# Reading a nanobody interface on an SMI1/KNR4 family protein

Target, an SMI1/KNR4 family protein from Clostridium: MKNTIQEKLDKIEKILESDISLLALFSLEKKEENDDIINEVSKINKELAIIYQYSDIRFGEIEFWTEEDLFNEKQFNKLFYGVPQPEDWICIGEVQPYPLLFNKKTGIVNCVISEPGLECEIKEYVKLEQFIDEFVLGKRYFELGIDDEWYEFMEKNEII

Starting binder, a nanobody, numbered sequentially along the chain: QVQLQESGGGSVQAGGSLTLSCAASGYTESIYVMGWFRQAPGKENEGVAAITVRSGSTTYADSVKGRFTISRDNAKDTVYLRMNSLKPEDTAIYYCASSRSALFIPPKSTYWGQGTQVTVSS

The predicted pose of the binder on its target:
């Protein structure tokens, strides 16, 4: 499974290198070697390295964020959103417009499907590696409720 | 890319009123929520009010409920914060924020204004 993900990402990266106009649909840029943040996130959970090895990682409406500030619980302002126990979560990206949260203890990815003034809904998915392999870069993409061209791109280029 | 321009700050006596404005420009189609935060000297930044662009749903900090009202002018991509019954503890720099996400989670999804000072004297 891990090698399958890396093979998909390597292929996607090469396709982008050959056609820069595809930046309208996705972006993928690997970080330079020896990024200290990768070491720090790996101490929290090794699966985080799969996204933090990139400086830019976006597939259609799905974007992963790899900045250091995303470890900071201040990002979960309790006023505007009742996300419980913000110390348990890291924001790792979004499925536009809903944030993706990573549980530091279980490694499970969740999506916050809510907005100010409404009850918070948190949809639980799977562990990060499986989420990337099966949802983001796999046939379960349609379960994310996204209507964009990313799924068709993956089929056309035999990513899935 | 969204740019935010705040206006309407100033000084008032306790019990007074002010209305803040925040005009959004640029790629405003991406905005999902807009809101106001404030930071008093020596205190952490705190959320004050927010409004969802699509549904118009609003939320407020407990400390301002019943006194502050956030609203949006759909035609101008502008949000307002009407502040009534102002208290000295409302003294702060007020920042407008917009986000393409349901939460104001920086950095790539959230844009901030430069801030406008509100001073409430006793």
């Amino acid at each position: 499974m891990k090698n399958t993900i890396q093979e998909k990402l390597d292929k996607i990266e090469k396709i982008l290198e050959s056609d820069i106009s595809l930046l309208a649909l996705f972006s993928l840029e690997k970080k330079e070697e020896n990024d200290d943040i990768i070491n720090e996130v790996s101490k929290i959970n090794k699966e985080l390295a799969i996204i933090y090895q990139y400086s830019d990682i976006r597939f259609g409406e799905i974007e992963f964020w790899t900045e250091e500030d995303l470890f900071n619980e201040k990002q979960f302002n309790k006023l505007f959103y009742g996300v419980p126990q913000p110390e348990d979560w890291i924001c790792i990206g979004e499925v536009q417009p809903y944030p993706l949260l990573f549980n530091k203890k279980t490694g499970i990815v969740n999506c916050v499907i809510s907005e100010p003034g409404l009850e918070c809904e948190i949809k639980e998915y799977v562990k990060l590696e499986q989420f990337i392999d099966e949802f983001v870069l796999g046939k379960r993409y349609f379960e994310l409720g996204i209507d964009d061209e990313w799924y068709e791109f993956m089929e056309k280029n035999e990513i899935i | 890319q969204v740019q935010l321009q705040e206006s309407g700050g100033g000084s008032v006596q306790a019990g007074g009123s002010l209305t803040l404005s925040c005009a959004a420009s640029g790629y405003t189609e991406s905005i999902y929520v807009m809101g106001w935060f404030r930071q008093a000297p020596g205190k952490e930044n705190e959320g004050v009010a927010a409004i969802t662009v699509r549904s118009g749903s609003t939320t407020y900090a407990d400390s301002v409920k019943g006194r502050f009202t956030i609203s949006r002018d759909n035609a101008k991509d502008t949000v307002y914060l009407r502040m009534n019954s102002l208290k000295p503890e409302d003294t702060a720099i007020y920042y407008c924020a917009s986000s393409r996400s349901a939460l104001f989670i920086p950095p790539k999804s959230t844009y901030w204004g430069q801030g406008t000072q509100v001073t409430v004297s006793s």

All structures and binding outcomes described here are computed estimates, and only experiments could confirm them.

## Arg100 and the CDR1 and CDR2 loops

Tryptophan in place of Arg100 in the binder: likely a poorer binder than the running best, which here is the starting design. Arg100 sits in CDR3, where its positive charge forms salt bridges with the target's Glu63 and Glu94. Tryptophan is large and aromatic but carries no charge, so it cannot replace those bridges, which may explain the loss. The model does not place the new side chain reliably. Arg100 stays.

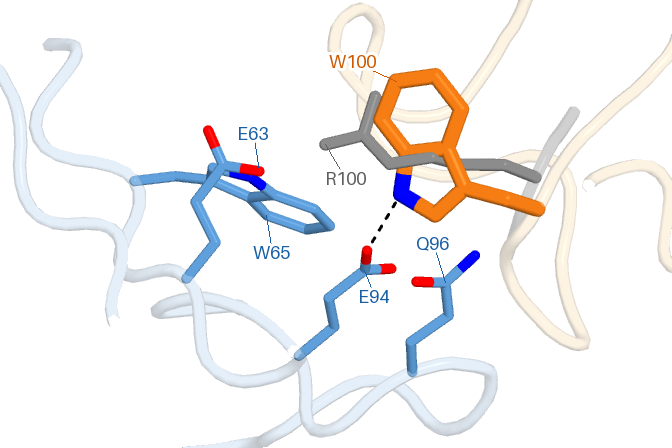
Close-up of tryptophan replacing Arg100, with the old side chain gray, the new one orange and the target's Glu63, Trp65, Glu94 and Gln96 blue. Here and below, any dashes link polar atoms that lie close in one sampled model; the text follows the consensus of the predictions, so the two can differ.

The next candidate pairs two CDR2 replacements, lysine in place of Thr52 and isoleucine in place of Ser57. In this variant, recognition of the target is predicted to be poorer. In the running best, Thr52 rests against the target's Glu115, while Ser57 only grazes Glu115, Pro116 and Leu118. Neither new side chain settles into a dependable position, so the contacts don't explain the result or say which replacement matters more. Both are dropped.

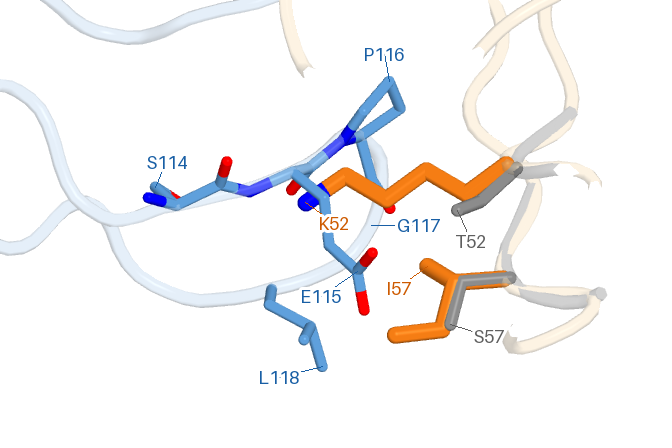
Close-up of isoleucine replacing Ser57 and lysine replacing Thr52, laid onto the earlier design's pose, with the target's Ser114, Glu115, Pro116, Gly117 and Leu118.

Now take methionine in place of Tyr32 in CDR1 together with aspartate in place of Leu103 in CDR3. With both replacements, affinity for the target will probably decrease, and by a large margin. Tyr32 lies against the target's Pro97 and Glu115 and hydrogen-bonds to Glu115. Leu103 is buried among the target's Phe76, Tyr81 and Pro99. A charged aspartate is a poor match for that greasy setting, a plausible reason for the drop, though the two changes are not separated and the model is unsure of both new side chains. The running best is unchanged.

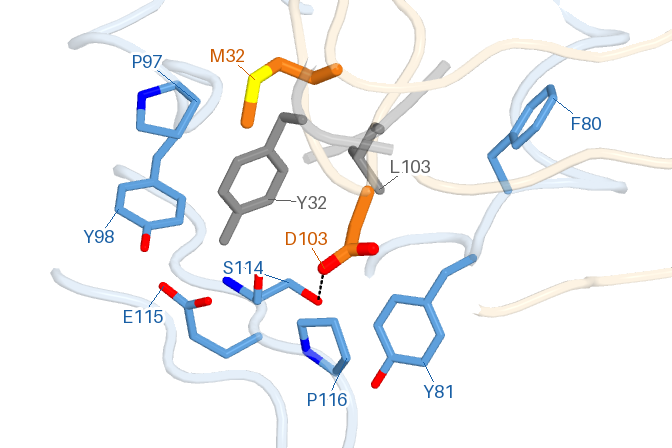
Close-up of aspartate replacing Leu103 and methionine replacing Tyr32, with the target's Phe80, Tyr81, Pro97, Tyr98, Ser114, Glu115 and Pro116.

## Position 102 and the Glu115 edge

So here's the deal with tyrosine in place of Ala102: it is predicted to bind the target better. Ala102, in CDR3, offers one backbone-to-backbone hydrogen bond with the target's Pro97. Tyr102 keeps that bond, adds a hydrogen bond to the target's Glu115, and spreads over Tyr81, Pro97, Tyr98, Glu115 and Pro116. The binder shifts slightly, and Tyr32 gives up its own contacts with Glu115. The likely reason for the gain is that tyrosine combines a broad aromatic face with a polar hydroxyl. Tyr102 is carried forward into the new running best.

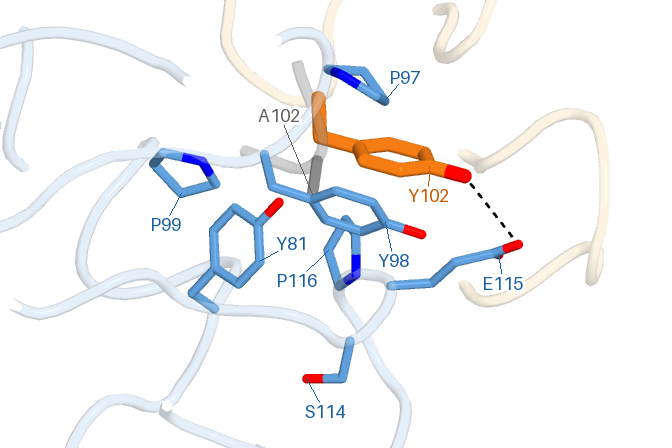
Close-up of tyrosine replacing Ala102, with the target's Tyr81, Pro97, Tyr98, Pro99, Ser114, Glu115 and Pro116.

Here is the call for glutamate in place of Thr52: predicted binding is down. Thr52 now leans on the target's Pro116. Glu52 still does, but it also brings a negative charge close to the target's Glu115, and the binder's Tyr102 loses its hydrogen bond to that same residue. Repulsion between like charges probably accounts for the loss. Thr52 is kept.

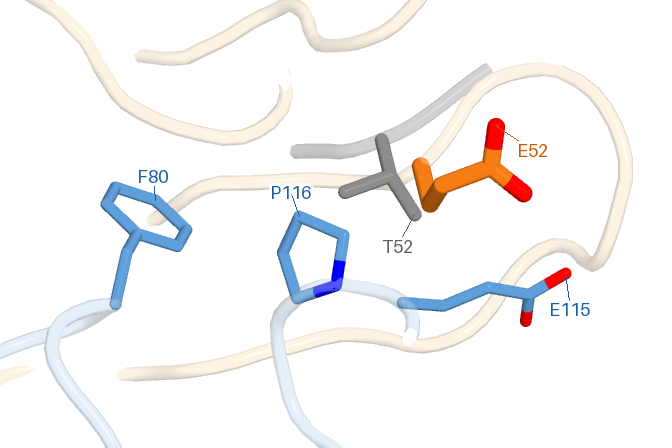
Close-up of glutamate replacing Thr52, with the target's Phe80, Glu115 and Pro116.

The following candidate has phenylalanine in place of Val33 in CDR1 and serine in place of Arg100 in CDR3. When the pair is modeled, the complex with the target is predicted to be strongly destabilized. Val33 has no steady partner on the target, whereas Phe33 reaches Phe80 and Pro116. Arg100, which now holds the target's Gln96 through a backbone hydrogen bond, becomes a serine that merely grazes Gln96 and Pro97. The binder shifts, and Ser101 and Ile105 lose their contacts with the target's Pro97 and Trp65. Perhaps the new aromatic contacts don't repay those losses, but the pair cannot be untangled. Neither replacement is kept.

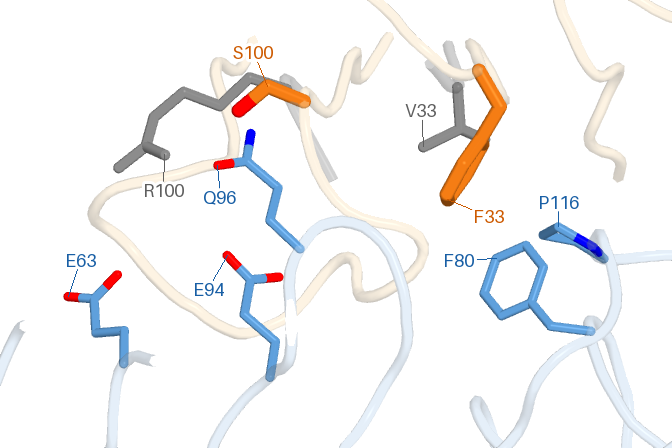
Close-up of serine replacing Arg100 and phenylalanine replacing Val33, with the target's Glu63, Phe80, Glu94, Gln96 and Pro116.

Glycine in place of Ser55 in CDR2, with tryptophan in place of Tyr102, in the binder: likely a far poorer binder than the running best. Ser55 hydrogen-bonds to the target's Glu115 through both backbone and side chain, and Gly55 keeps neither bond. Trp102 still covers much of the same surface and retains the backbone pairing with Pro97, but it loses the tyrosine's hydrogen bond to Glu115. The shared theme is lost polar contact with Glu115, which may be the cause, though the shares are unknown. Ser55 and Tyr102 remain.

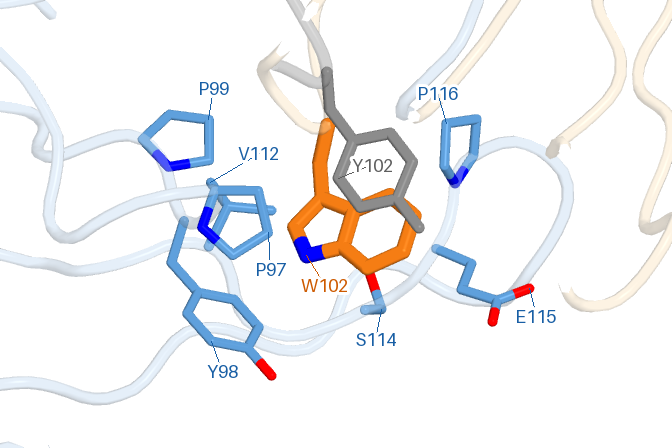
Close-up of tryptophan replacing Tyr102, with the target's Pro97, Tyr98, Pro99, Val112, Ser114, Glu115 and Pro116.

With threonine in place of Arg54, also in CDR2, recognition of the target is predicted to be intact, about level with the running best. Arg54 bridged to the target's Glu115 in the starting design, but since Tyr102 arrived it has hardly met that residue. Thr54 gains a hydrogen bond to Glu115, with no visible benefit. The position may simply contribute little in this pose. Arg54 is retained.

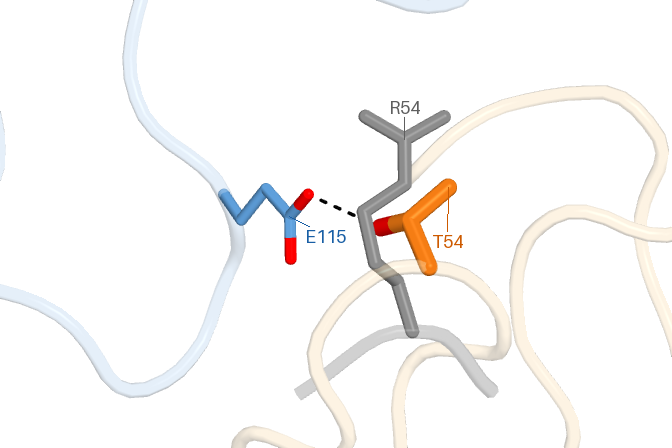
Close-up of threonine replacing Arg54, with the target's Glu115.

## Ser101 between Glu94 and Pro97

With valine in place of Ser101 in CDR3, affinity for the target will probably decrease, and sharply. Ser101 hydrogen-bonds to the target's Glu94 and sits against Pro97. Valine's side chain is similarly compact but cannot hydrogen-bond, a likely reason for the fall, although the model gives Val101 no trustworthy position. Serine stays.

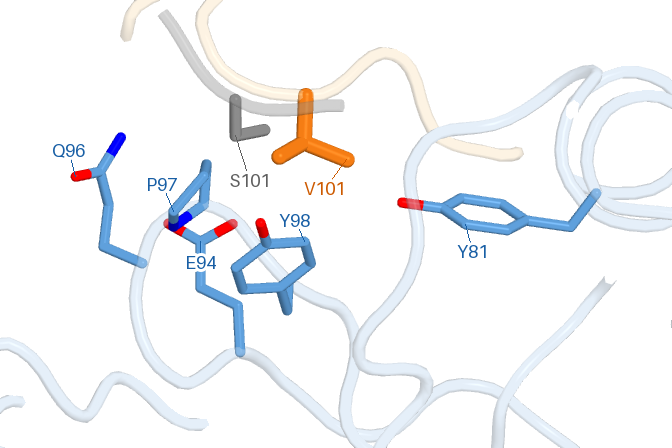
Close-up of valine replacing Ser101, laid onto the earlier design's pose, with the target's Tyr81, Glu94, Gln96, Pro97 and Tyr98.

So here's the deal with the candidate that puts isoleucine in place of Thr52 and lysine in place of Ser101: it is predicted to bind the target far worse. Ile52 keeps the contact with the target's Pro116. Lys101 even forms salt bridges with Glu63 and Glu94 and lies on Trp65. Yet the binder shifts, and two backbone hydrogen bonds vanish: Arg100 to the target's Gln96, and Tyr102 to Pro97. The much longer lysine may push the loop out of place, costing more than its charge returns, but the isoleucine could contribute too. Both are discarded.

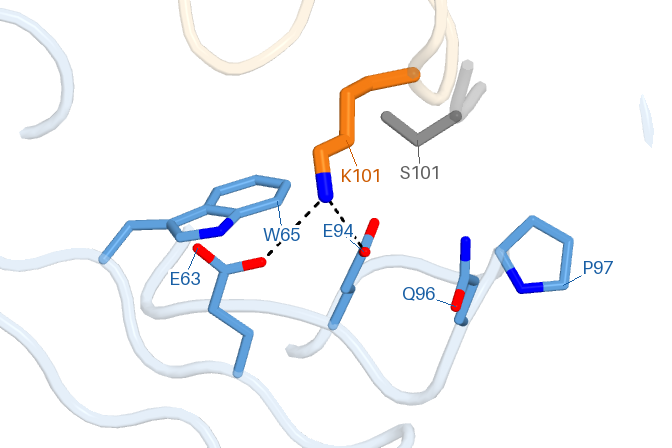
Close-up of lysine replacing Ser101, with the target's Glu63, Trp65, Glu94, Gln96 and Pro97.

## The far side of CDR3

Here is the call for arginine in place of Ile105 together with aspartate in place of Pro106: predicted binding is up. Ile105 lies on the target's Trp65, and Pro106 hardly meets Asp69. Arg105 keeps the Trp65 contact and adds salt bridges with Glu63, Asp69 and Glu94, while Asp106 bridges to the target's Lys74. The binder shifts, and its Phe37 gains contact with Phe76 and Lys74. Each new charge faces its opposite, which probably helps, though the two contributions are not separated. Both replacements are carried forward into the new running best.

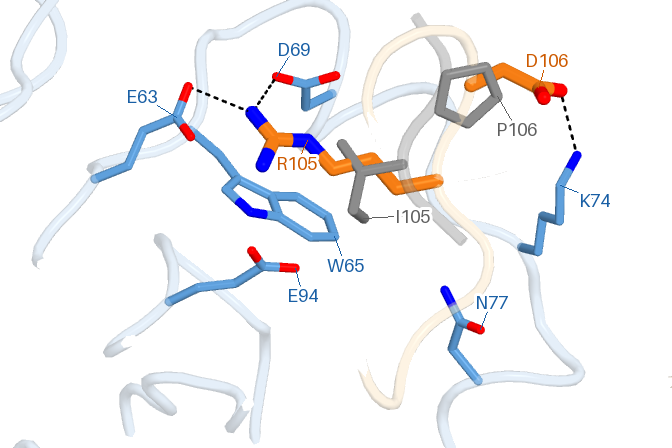
Close-up of arginine replacing Ile105 and aspartate replacing Pro106, with the target's Glu63, Trp65, Asp69, Lys74, Asn77 and Glu94.

Next come aspartate in place of Ser101 and arginine in place of Tyr102. When both are modeled, the complex with the target is predicted to be heavily destabilized. Ser101 hydrogen-bonds to the target's Glu94, and Tyr102 covers Pro97, Tyr98 and Pro116 while bonding to Glu115. Asp101 would place a negative charge where the neighbor is the acidic Glu94, a probable part of the problem. Neither new side chain is placed with confidence, so the blame cannot be divided. The running best stands.

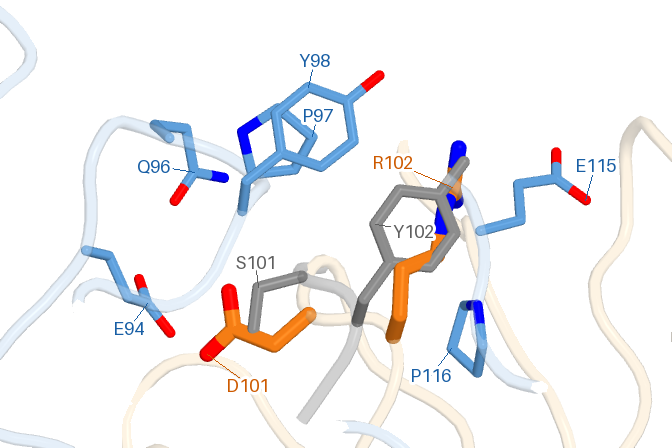
Close-up of arginine replacing Tyr102 and aspartate replacing Ser101, laid onto the earlier design's pose, with the target's Glu94, Gln96, Pro97, Tyr98, Glu115 and Pro116.

## The hydrophobic patch around Phe80

Alanine in place of Leu103 in the binder: likely a poorer binder than the running best. Leu103 now fills a greasy pocket made by the target's Trp65, Asn77, Phe80, Tyr81, Cys91 and Pro99. Ala103 touches only Trp65, and a new contact between the binder's Val33 and Phe80 doesn't make up for it. Alanine is probably too small here. Leu103 is kept.

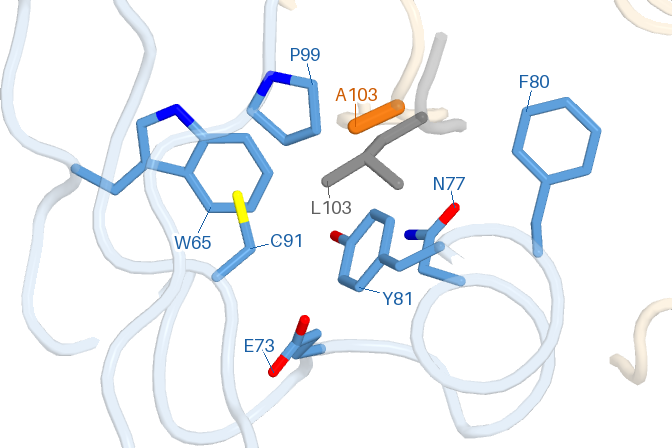
Close-up of alanine replacing Leu103, with the target's Trp65, Glu73, Asn77, Phe80, Tyr81, Cys91 and Pro99.

With phenylalanine in place of Ala50 in CDR2, recognition of the target is predicted to be poorer. Ala50 nestles against the target's Phe76 and Phe80; Phe50 meets Leu79 and Phe80 instead. Meanwhile the binder's Phe37, Asp106 and Trp112 all lose the target's Lys74, including the salt bridge from Asp106. The bulky ring probably crowds a tight spot and disturbs its surroundings. Ala50 stays.

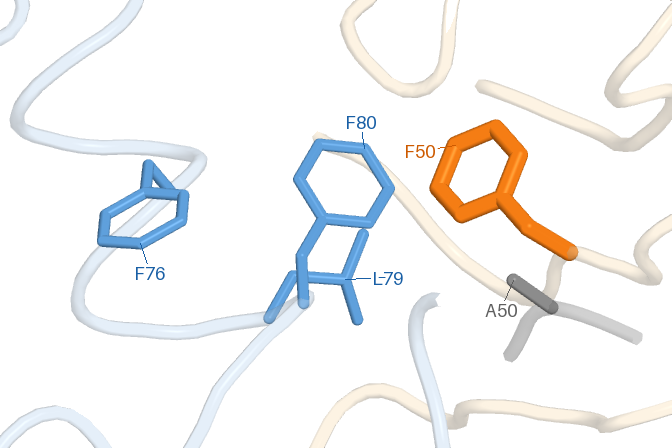
Close-up of phenylalanine replacing Ala50, with the target's Phe76, Leu79 and Phe80.

Consider phenylalanine in place of Tyr32 with proline in place of Thr59 in CDR2. With both, affinity for the target will probably stay put. Phe32 holds the same contact with the target's Pro97 that Tyr32 has, and Pro59 still meets Leu79 and Phe80 as Thr59 does. Tyr32 no longer bonds to Glu115 in this pose, so losing its hydroxyl plausibly costs little. With no predicted advantage, neither replacement is adopted.

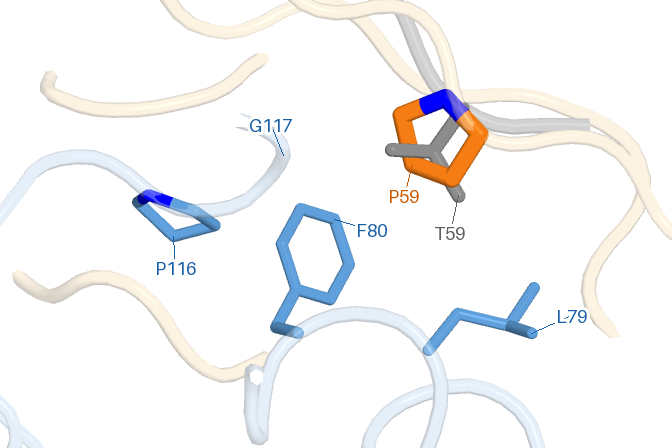
Close-up of proline replacing Thr59, with the target's Leu79, Phe80, Pro116 and Gly117.

So here's the deal with valine in place of Leu103 plus histidine in place of Pro107: the pair is predicted to bind the target better. Val103 keeps the target's Trp65, Tyr81 and Pro99, gains Glu94, and gives up Asn77, Phe80 and Cys91. Position 107 has no steady contact before or after. Elsewhere, the binder's Val33 and Thr52 both reach Phe80, and Ser57 reaches Gly117. Perhaps the slightly smaller valine lets the neighboring loops settle closer, but the histidine's share is untested. Both are carried forward into the new running best.

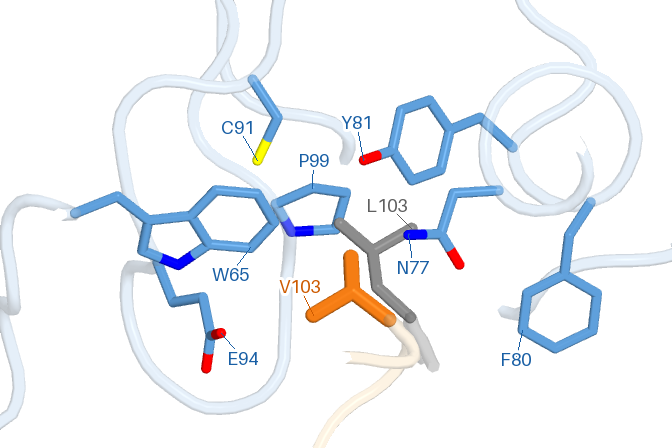
Close-up of valine replacing Leu103, with the target's Trp65, Asn77, Phe80, Tyr81, Cys91, Glu94 and Pro99.

## The polar rim

Here is the call for alanine in place of Ser55 and leucine in place of Arg105: predicted binding is far down. Ala55 can still bond to the target's Glu115, but through its backbone rather than a side chain. Leu105 keeps Trp65 and loses all three salt bridges, to Glu63, Asp69 and Glu94. Arg100 picks up a bridge to Glu94, evidently not enough. The missing charge at 105 is the likelier cause, though the pair leaves some doubt. Ser55 and Arg105 remain.

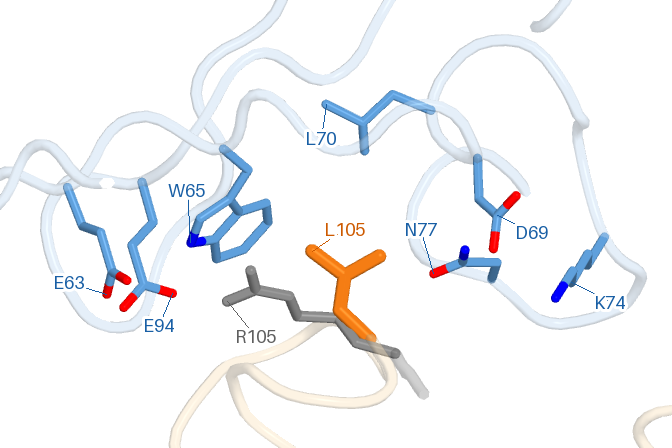
Close-up of leucine replacing Arg105, with the target's Glu63, Trp65, Asp69, Leu70, Lys74, Asn77 and Glu94.

Another candidate combines aspartate in place of Arg54 with alanine in place of Tyr102. When it is modeled, the complex with the target is predicted to be destabilized. Arg54 hardly meets the target's Glu115, and Asp54 has no steady contact at all. Ala102 keeps the backbone pairing with Pro97 but loses the tyrosine's hydrogen bond to Glu115 and its cover over Tyr98 and Pro116. Losing that large aromatic side chain is the probable reason, though Asp54 may add to it. The running best keeps Arg54 and Tyr102.

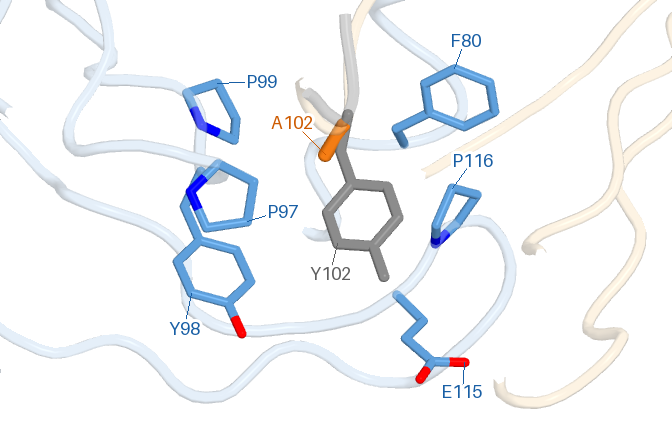
Close-up of alanine replacing Tyr102, with the target's Phe80, Pro97, Tyr98, Pro99, Glu115 and Pro116.

## The final design and what this target wants

The overall best carries Tyr102, Arg105, Asp106, Val103 and His107, and is predicted to bind far better than the starting design.

Final binder: QVQLQESGGGSVQAGGSLTLSCAASGYTESIYVMGWFRQAPGKENEGVAAITVRSGSTTYADSVKGRFTISRDNAKDTVYLRMNSLKPEDTAIYYCASSRSYVFRDHKSTYWGQGTQVTVSS

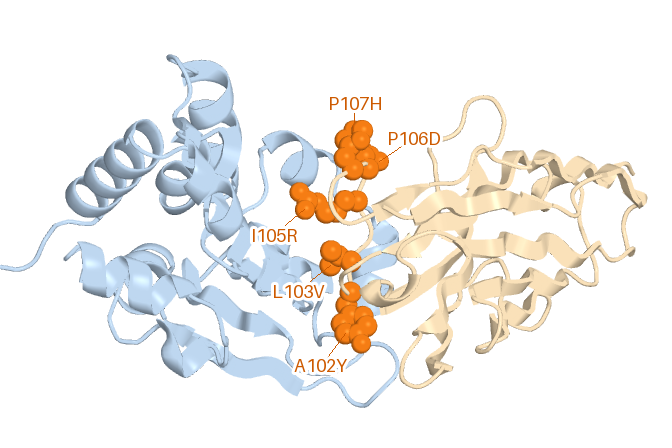
The whole final complex, with the target pale blue, the binder pale orange and the side chains that differ from the start shown as orange spheres.

The predictions favor a binder whose CDR3 carries most of the interface. Position 102 wants tyrosine, which covers the target's Pro97, Tyr98 and Pro116 and bonds to Glu115; it is the one gain here that comes from a single replacement. Position 101 wants a small polar serine beside the target's Glu94: valine alone fares far worse, as do the pairs containing lysine or aspartate.

Position 103 needs a mid-sized hydrophobic side chain. Alanine appears too small, and valine does well, though only alongside histidine at 107. At 105 and 106, arginine and aspartate answer the target's acidic cluster and Lys74; they were gained together, so their separate worth is open. Arg100 is also worth keeping, since tryptophan there is predicted to weaken binding.

In CDR2, the predictions favor a small Ala50 against Phe76 and Phe80, and an uncharged Thr52 near Glu115, where glutamate is disfavored. Ser55 looks useful for its bond to Glu115, but it was only changed in pairs. Position 54 tolerates threonine, and phenylalanine at 32 with proline at 59 is tolerated as a pair.

Above all, avoid adding negative charge beside the target's Glu94 or Glu115, bulk where the fit is tight, and any replacement that breaks CDR3's backbone bonds to Gln96 and Pro97. A new contact, even a salt bridge, does not guarantee a predicted gain if the loop must move to make it.